A valine, set in a loop among arginines and an aspartate, marks this site on the target, a polyketide cyclase / dehydrase and lipid transport protein from Mycobacterium aquaticum. The binder is a helical miniprotein of 90 residues. Every structure here, and every gain, loss or lack of change, is a computational estimate rather than a measurement.

Target: MIEIGSRKRNLPAPPHVVFHDLVSPRSAGVRSWLHLLDDEVAPDVLERQESGHVVWSSLWPRRVDARITFELRQGGPGGGTDLRWTLTVDEPAPDESLTGHMRKRINTLIHAKLRYTYGQ

Starting binder: NNVSKKLVFLLMAFVFRKGKLEKERLAKIVEAFLKENGISKKELLDLLKKNKKEMLKYLAKNIPSEKFSEKGFEEFYKKVIETIEKKVPN

Folding the sequences together gives this model.
């Protein structure tokens, strides 16, 4: 198992709200933030610890061994949640094109789509 | 080999968690997996057939008990084998 990407950013929502959204990434409502591409599948939550961490299964049939680990901490003086995502795969790593795509997709879903739901 | 067997078990758990997939969707998922991992259709089928009991144990451990049964596994396994044989290119 090797790490192929990681990023830490603050989200403007409390850890329990971010945790809830990560363990229930689909909603029955009209405005789901988890906008998947045609070649992606909804993740399963493989591990959870309340407001601490969440592990997702792969979004990509091409790399079913991929895992996305979210680590949540209470934000500093500005509040919110410090969220770190970490992308891991089994060896061998994907080529640079697929690796870059996978990282970009996580950033889009979390730090654009999910984040946007908090910044009304 | 052990790497291919591990990847195939991960694929089966991945597909099992998705529930009721259409056969065309399942075939496309398998095709993408085979291409990316350099695993042939024949190797996949051989691994699935040779390791059926071990795969049952793996899924029983890695799928929540309320979603897993031996009857459900038998139905899933049959559907997967049939789909690979009929709809996945060589």
């Amino acid at each position: 198992m090797i790490e192929i990407g990681s990023r830490k950013r603050n989200l403007p929502a409390p850890p329990h709200v971010v945790f809830h959204d990560l363990v229930s990434p689909r909603s029955a409502g009209v405005r789901s933030w988890l906008h998947l591409l045609d070649d992606e599948v909804a993740p399963d939550v493989l591990e959870r610890q309340e407001s601490g961490h969440v592990v997702w299964s792969s979004l990509w049939p091409r790399r079913v061994d991929a895992r996305i680990t979210f680590e949540l901490r209470q934000g500093g003086p500005g509040g919110g949640t410090d969220l770190r995502w970490t992308l891991t795969v089994d060896e061998p790593a994907p080529d640079e094109s697929l690796t870059g795509h996978m990282r970009k997709r996580i950033n889009t879903l979390i730090h654009a789509k999910l984040r946007y739901t908090y910044g009304q | 080999n052990n790497v291919s067997k591990k990847l195939v078990f991960l694929l089966m758990a991945f597909v099992f968690r998705k529930g009721k997939l259409e056969k065309e969707r399942l075939a496309k998922i398998v095709e993408a997996f085979l291409k990316e991992n350099g695993i042939s259709k024949k190797e996949l089928l051989d691994l699935l057939k040779k390791n059926k009991k071990e795969m049952l144990k793996y899924l029983a451990k890695n799928i929540p008990s309320e979603k897993f049964s031996e009857k459900g596994f038998e139905e899933f396994y049959k559907k997967v084998i049939e789909t690979i044989e009929k709809k996945v290119p060589n």

The binder's first two helices face target loops around Val41 and Val64. Each variant is made from the running best, initially the starting binder, and compared with it. Mutated residues always belong to the binder, and the partners they touch belong to the target.

## Variant 1

Q: Lys79, in helix 4, has no steady target contact. What does Lys79Arg do?

A: It is predicted to weaken binding and is dropped. The complex cannot be modelled confidently, which the contacts do not explain.

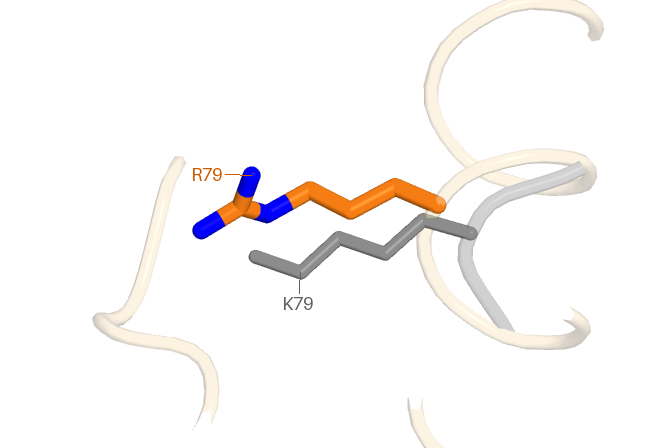
Lys79Arg, with the old side chain gray and the new one orange; target residues, blue in these close-ups, are too distant to appear. Each close-up shows one of several predicted models, with close polar atoms joined by dashes; the text follows the consensus of the predictions, so the two can differ.

## Variant 2

Q: In helix 2, Arg25 hydrogen-bonds to the Glu40 backbone, while Glu36 packs against Arg62 and Arg63 and forms a salt bridge with Arg62. What follows from Arg25Tyr with Glu36Ala?

A: The pair is predicted to be strongly deleterious and is discarded. No reliable binding mode emerges. Alanine cannot form the salt bridge, a plausible cost, though the tyrosine may contribute.

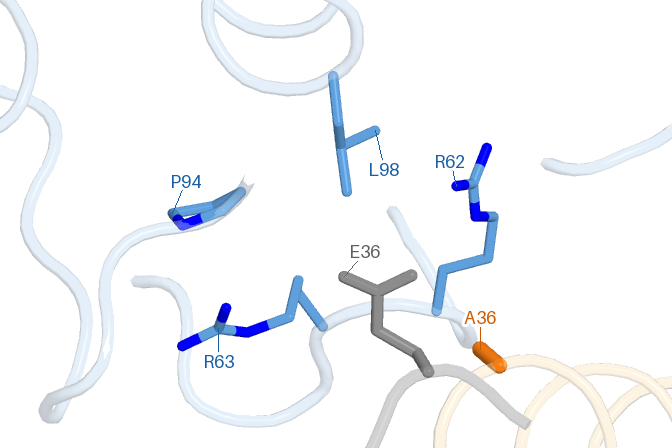
Glu36Ala with target Arg62, Arg63, Pro94 and Leu98.

## Variant 3

Q: In helix 1, Leu7 grazes Val64 and Asp65, and Leu10 rests against Asp65. How do Leu7Gln and Leu10Thr fare?

A: Together they are predicted to boost binding, and both enter the running best. Gln7 has no steady contact, while Thr10 touches Val64 as well as Asp65. Polar side chains may suit the aspartate's surroundings better than leucines, but neither mutation is isolated.

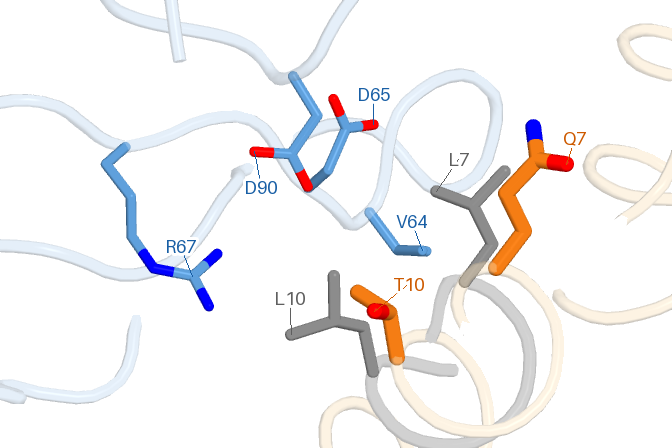
Leu10Thr and Leu7Gln with target Val64, Asp65, Arg67 and Asp90.

## Variant 4

Q: Phe14, in helix 1, lies against Val41, Ser58 and Val64. Phe33, in helix 2, also meets Val64, while Glu75 and Asn90 have no steady partners. What comes of Phe14His, Phe33Asp, Glu75Asp and Asn90Asp?

A: Predicted binding diminishes sharply, and the set is dropped. The binder's placement becomes uncertain, probably because polar groups replace the nonpolar rings covering the valines.

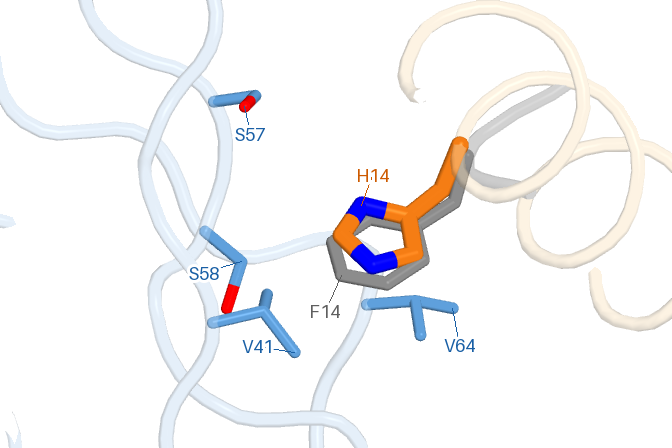
Phe14His, laid onto the earlier design's pose, with target Val41, Ser57, Ser58 and Val64.

## Variant 5

Q: Thr10 touches Val64 and Asp65, whereas Asn2, Gln7 and Leu56 lack steady contacts. What is the effect of Asn2Ser, Gln7Leu, Thr10Leu and Leu56Lys?

A: They are predicted to weaken binding greatly, and none is kept. No dependable complex is found. Restoring the leucines undoes variant 3, and lysine may also disturb the packing of helix 3.

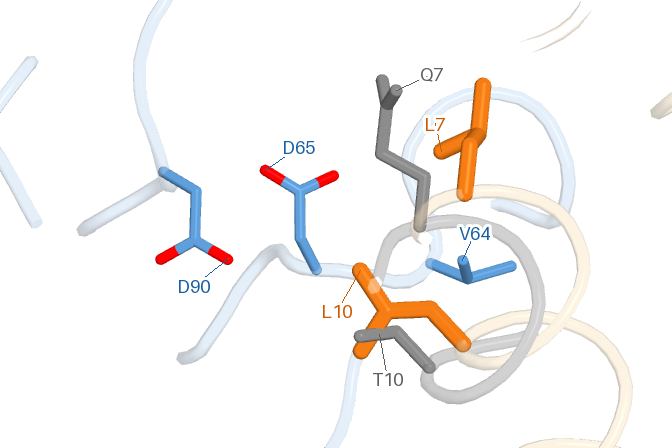
Thr10Leu and Gln7Leu with target Val64, Asp65 and Asp90.

## Variant 6

Q: Asn2 in a loop, Leu56 in helix 3, and Lys79 and Val80 in helix 4 make no steady target contacts. What about Asn2Ser, Leu56Met, Lys79Arg and Val80Ala?

A: This combination is predicted to be beneficial, and all four join the running best. The new residues also stay off the target, so contacts offer no explanation. Lys79Arg fared worse alone in variant 1, suggesting that its effect depends on context.

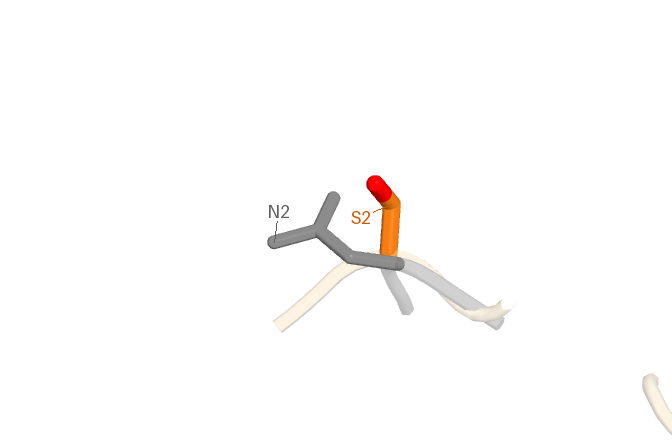
Asn2Ser, with no target residue near enough to draw.

## Variant 7

Q: Lys6, in helix 1, only brushes Asp90, and Glu36 forms its salt bridge with Arg62. What happens with Lys6Gln and Glu36Gln?

A: A large loss of binding is predicted, so both are set aside. Gln6 has no steady partner. Gln36 still packs against Arg62 and hydrogen-bonds to it, but without a charge. Weaker electrostatic attraction at either position could be responsible.

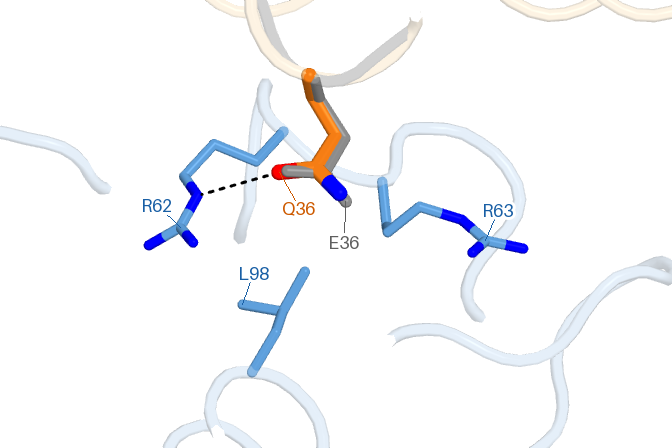
Glu36Gln with target Arg62, Arg63 and Leu98.

## Variant 8

Q: Along helix 1, Thr10 meets Val64 and Asp65, Phe14 meets Val41, Ser58 and Val64, and Arg17 lies against Asp44 and Leu46, near the like-charged Arg67. Leu59 has no steady contact. How do Thr10Ala, Phe14Tyr, Arg17Lys and Leu59Phe perform?

A: They are predicted to be highly deleterious and are not retained. The modelled arrangement is unreliable. Tyrosine's hydroxyl may fit poorly among the valines, but any of the four could matter.

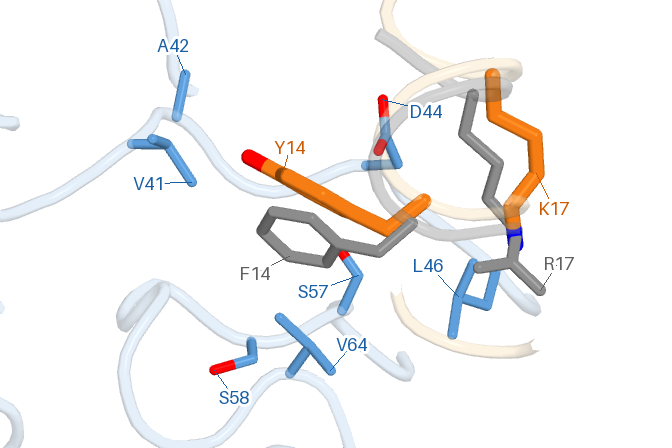
Phe14Tyr and Arg17Lys, laid onto the earlier design's pose, with target residues including Val41, Asp44, Leu46 and Val64.

## Variant 9

Q: Ile29, in helix 2, sits against Val41 and Pro61. What does Ile29Ala do?

A: This single mutation is predicted to diminish binding severely, so Ile29 stays. The binder cannot be placed with confidence. A methyl group is probably too short to span these nonpolar partners.

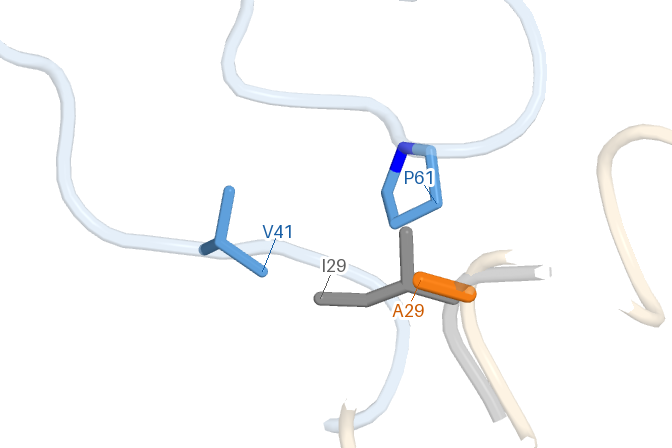
Ile29Ala with target Val41 and Pro61.

## Variant 10

Q: Lys6 lightly touches Asp90, and Ala32, in helix 2, rests on Pro61. What results from Lys6Asn with Ala32Leu?

A: Binding is predicted to weaken greatly, and the pair is dropped. No trustworthy complex is obtained, and this variant alone cannot separate lost charge from added bulk.

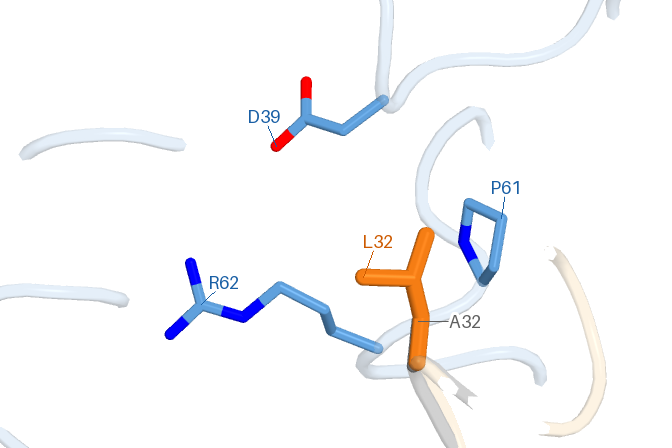
Ala32Leu with target Asp39, Pro61 and Arg62.

## Variant 11

Q: With Ala32 resting on Pro61, what does Ala32Leu do by itself?

A: It is predicted to be neutral, and the running best keeps alanine. Leucine retains Pro61 and reaches Asp39, without evident benefit. The loss in variant 10 therefore seems to involve Lys6Asn, alone or in combination, despite the lysine's faint contact.

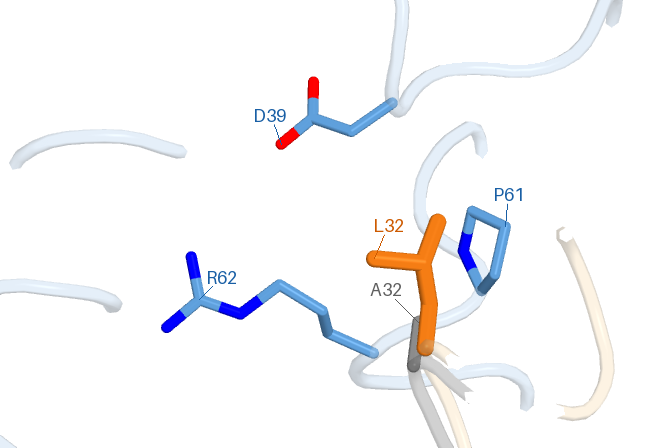
Ala32Leu alone, with target Asp39, Pro61 and Arg62.

## Variant 12

Q: How does Ala32His fare at the same contact with Pro61?

A: It is predicted to be strongly deleterious and is discarded. Histidine still touches Pro61, so the contacts reveal little. Since leucine is tolerated, the ring's polarity or shape is a likelier cause than size alone.

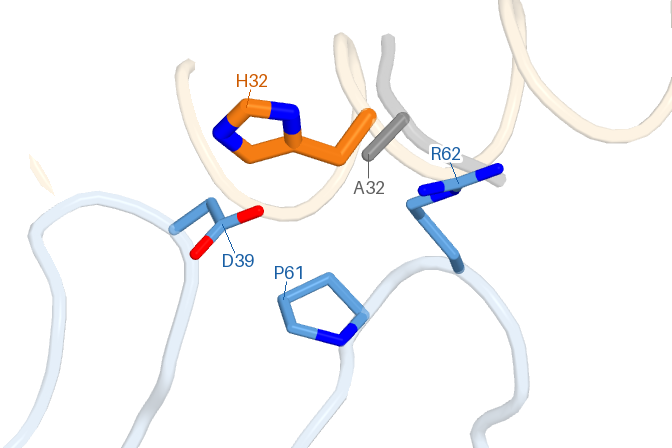
Ala32His with target Asp39, Pro61 and Arg62.

## Variant 13

Q: Arg25 now only skims Glu40 and Val41. What is the effect of Arg25Lys?

A: Predicted binding is essentially unchanged, and arginine stays. Lysine just brushes Val41, suggesting that either long, positive side chain serves at this edge.

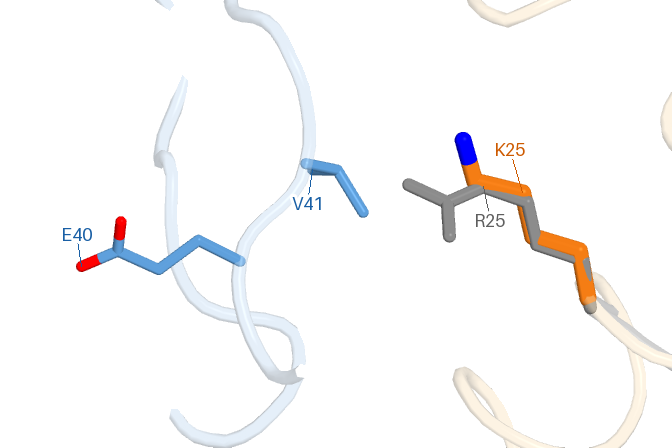
Arg25Lys with target Glu40 and Val41.

## Variant 14

Q: Phe14 contacts Val41, Ser58 and Val64, and Phe33 contacts Val64. The binder's Leu44 and Asn62, in helix 3, have no steady partners. What follows from Phe14Ile, Phe33Asp, Leu44Ile and Asn62His?

A: The set is predicted to diminish binding heavily and is dropped. Its position on the target is uncertain. As in variant 4, losing both aromatic rings is the likely reason.

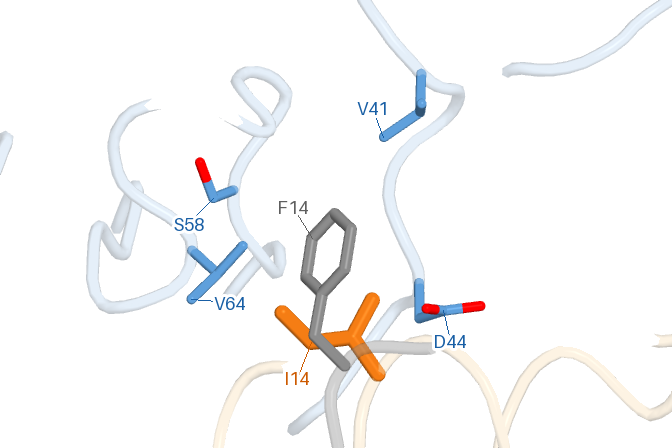
Phe14Ile, laid onto the earlier design's pose, with target Val41, Asp44, Ser58 and Val64.

## Variant 15

Q: Phe33 packs against Val64. What does Phe33Trp do?

A: It is predicted to strengthen binding, and Trp33 enters the running best. The partner is still Val64, which the broader indole ring may cover more fully.

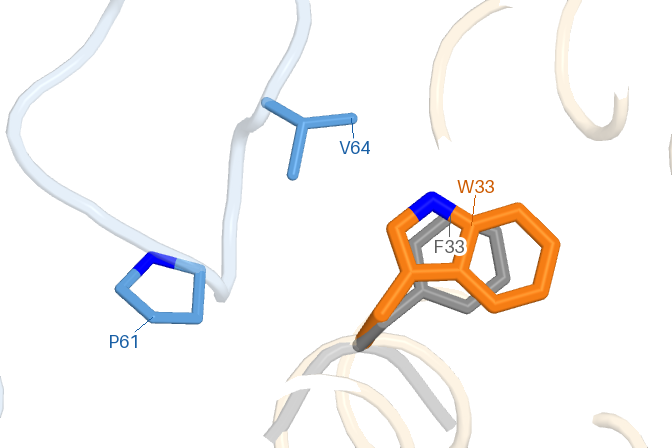
Phe33Trp with target Pro61 and Val64.

## Variant 16

Q: Phe14 spans Val41, Ser58 and Val64. How does Phe14Leu compare?

A: Much weaker binding is predicted, so Phe14 remains. Leucine keeps Val64 but loses Val41 and Ser58, and a new hydrogen bond from binder Arg25 to the target's Asp38 backbone does not compensate. The position seems to need the ring's reach as well as its nonpolar character.

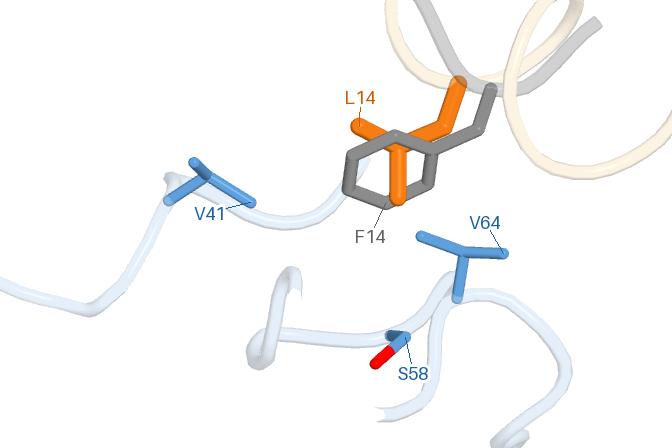
Phe14Leu with target Val41, Ser58 and Val64.

## Variant 17

Q: Phe14 touches Val41, Ser58 and Val64, Arg17 touches Asp44 and Leu46, Ile29 touches Val41 and Pro61, and Glu36 pairs with Arg62. What comes of Phe14Asp, Arg17Asn, Ile29Val and Glu36Thr?

A: They are predicted to be severely deleterious, and none is carried forward. No convincing binding mode remains. Shortening all four side chains probably costs both packing and charge pairing.

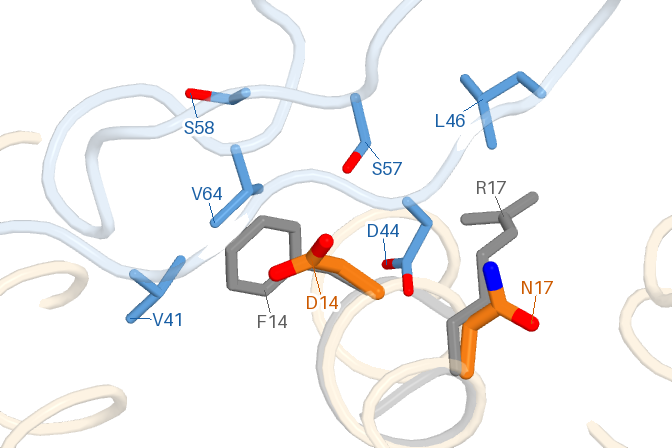
Phe14Asp and Arg17Asn, laid onto the earlier design's pose, with target residues including Val41, Asp44, Leu46 and Val64.

## Variant 18

Q: Trp33 lies against Val64. What happens with Trp33Leu?

A: The mutation is predicted to weaken binding greatly, so tryptophan stays. The complex is no longer confidently modelled. Leucine presumably offers too little surface where a large aromatic ring fits.

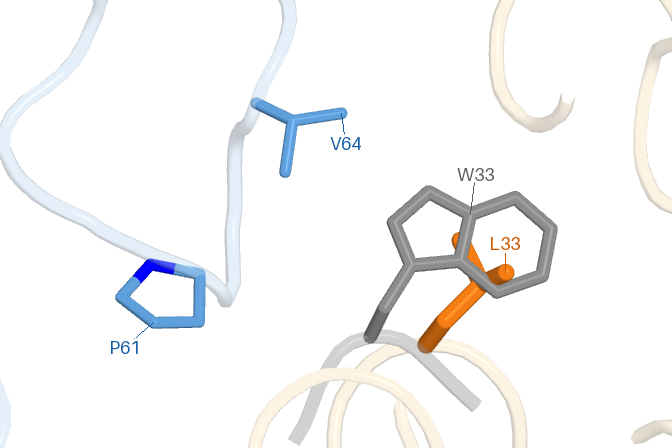
Trp33Leu with target Pro61 and Val64.

## Variant 19

Q: Leu11 and Trp33 both pack against Val64, while Lys20 in a loop and Leu26 in helix 2 have no steady target contacts. How do Leu11Asp, Lys20Ser, Leu26Asp and Trp33Asp fare?

A: Predicted binding falls steeply, and the set is discarded. No reliable placement is found. Carboxylates are poor partners for a valine and may also disrupt the binder's own core.

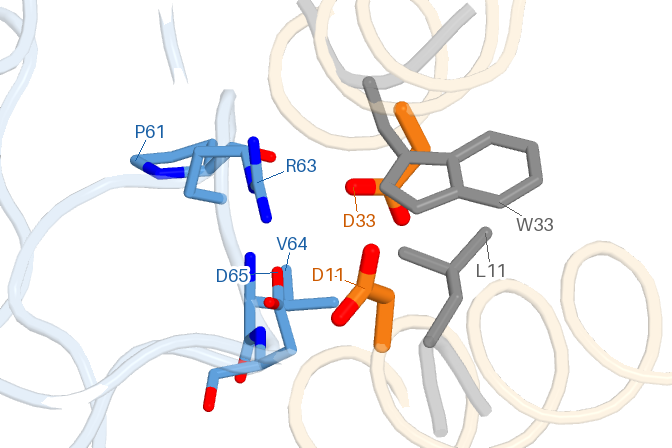
Leu11Asp and Trp33Asp with target Pro61, Arg63, Val64 and Asp65.

## What the target wants

The best design overall is variant 15, carrying Asn2Ser, Leu7Gln, Leu10Thr, Phe33Trp, Leu56Met, Lys79Arg and Val80Ala. It is predicted to bind far better than the start, with a confidently modelled interface.

Final binder: NSVSKKQVFTLMAFVFRKGKLEKERLAKIVEAWLKENGISKKELLDLLKKNKKEMMKYLAKNIPSEKFSEKGFEEFYKRAIETIEKKVPN

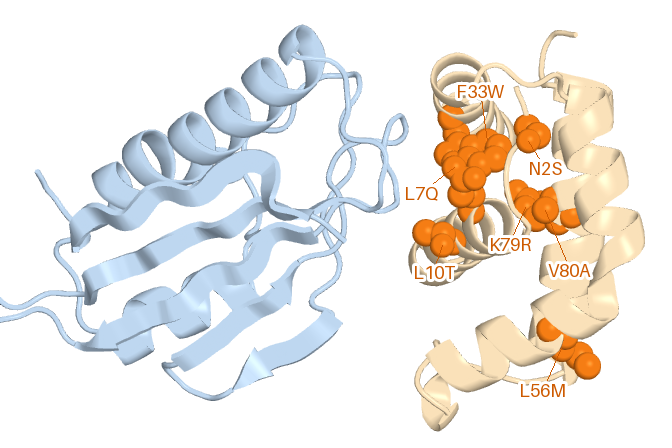
The final complex, with the target pale blue, the binder pale orange and side chains that differ from the start as orange spheres.

The predictions favor a nonpolar center over the target's Val41, Pro61 and Val64. On the binder, single mutations support phenylalanine at 14, the bulk of isoleucine at 29 and a large aromatic at 33, preferably tryptophan. Leu11 adds to the cover on Val64.

Around that center, they favor polar and charged binder residues: Gln7 and Thr10 together near target Asp65, Glu36 against target Arg62, and probably lysine at 6. Binder Arg17 and Lys18 both meet target Asp44, and Lys18 also hydrogen-bonds to the target's Ala42 backbone, though neither is tested alone. Binder position 25 accepts arginine or lysine, and 32 accepts alanine or leucine.

The predictions argue against shrinking binder residues 14, 29 or 33 and against histidine at 32. With less certainty, they also disfavor placing charges against the target's valines or removing the binder's charges at 6 and 36.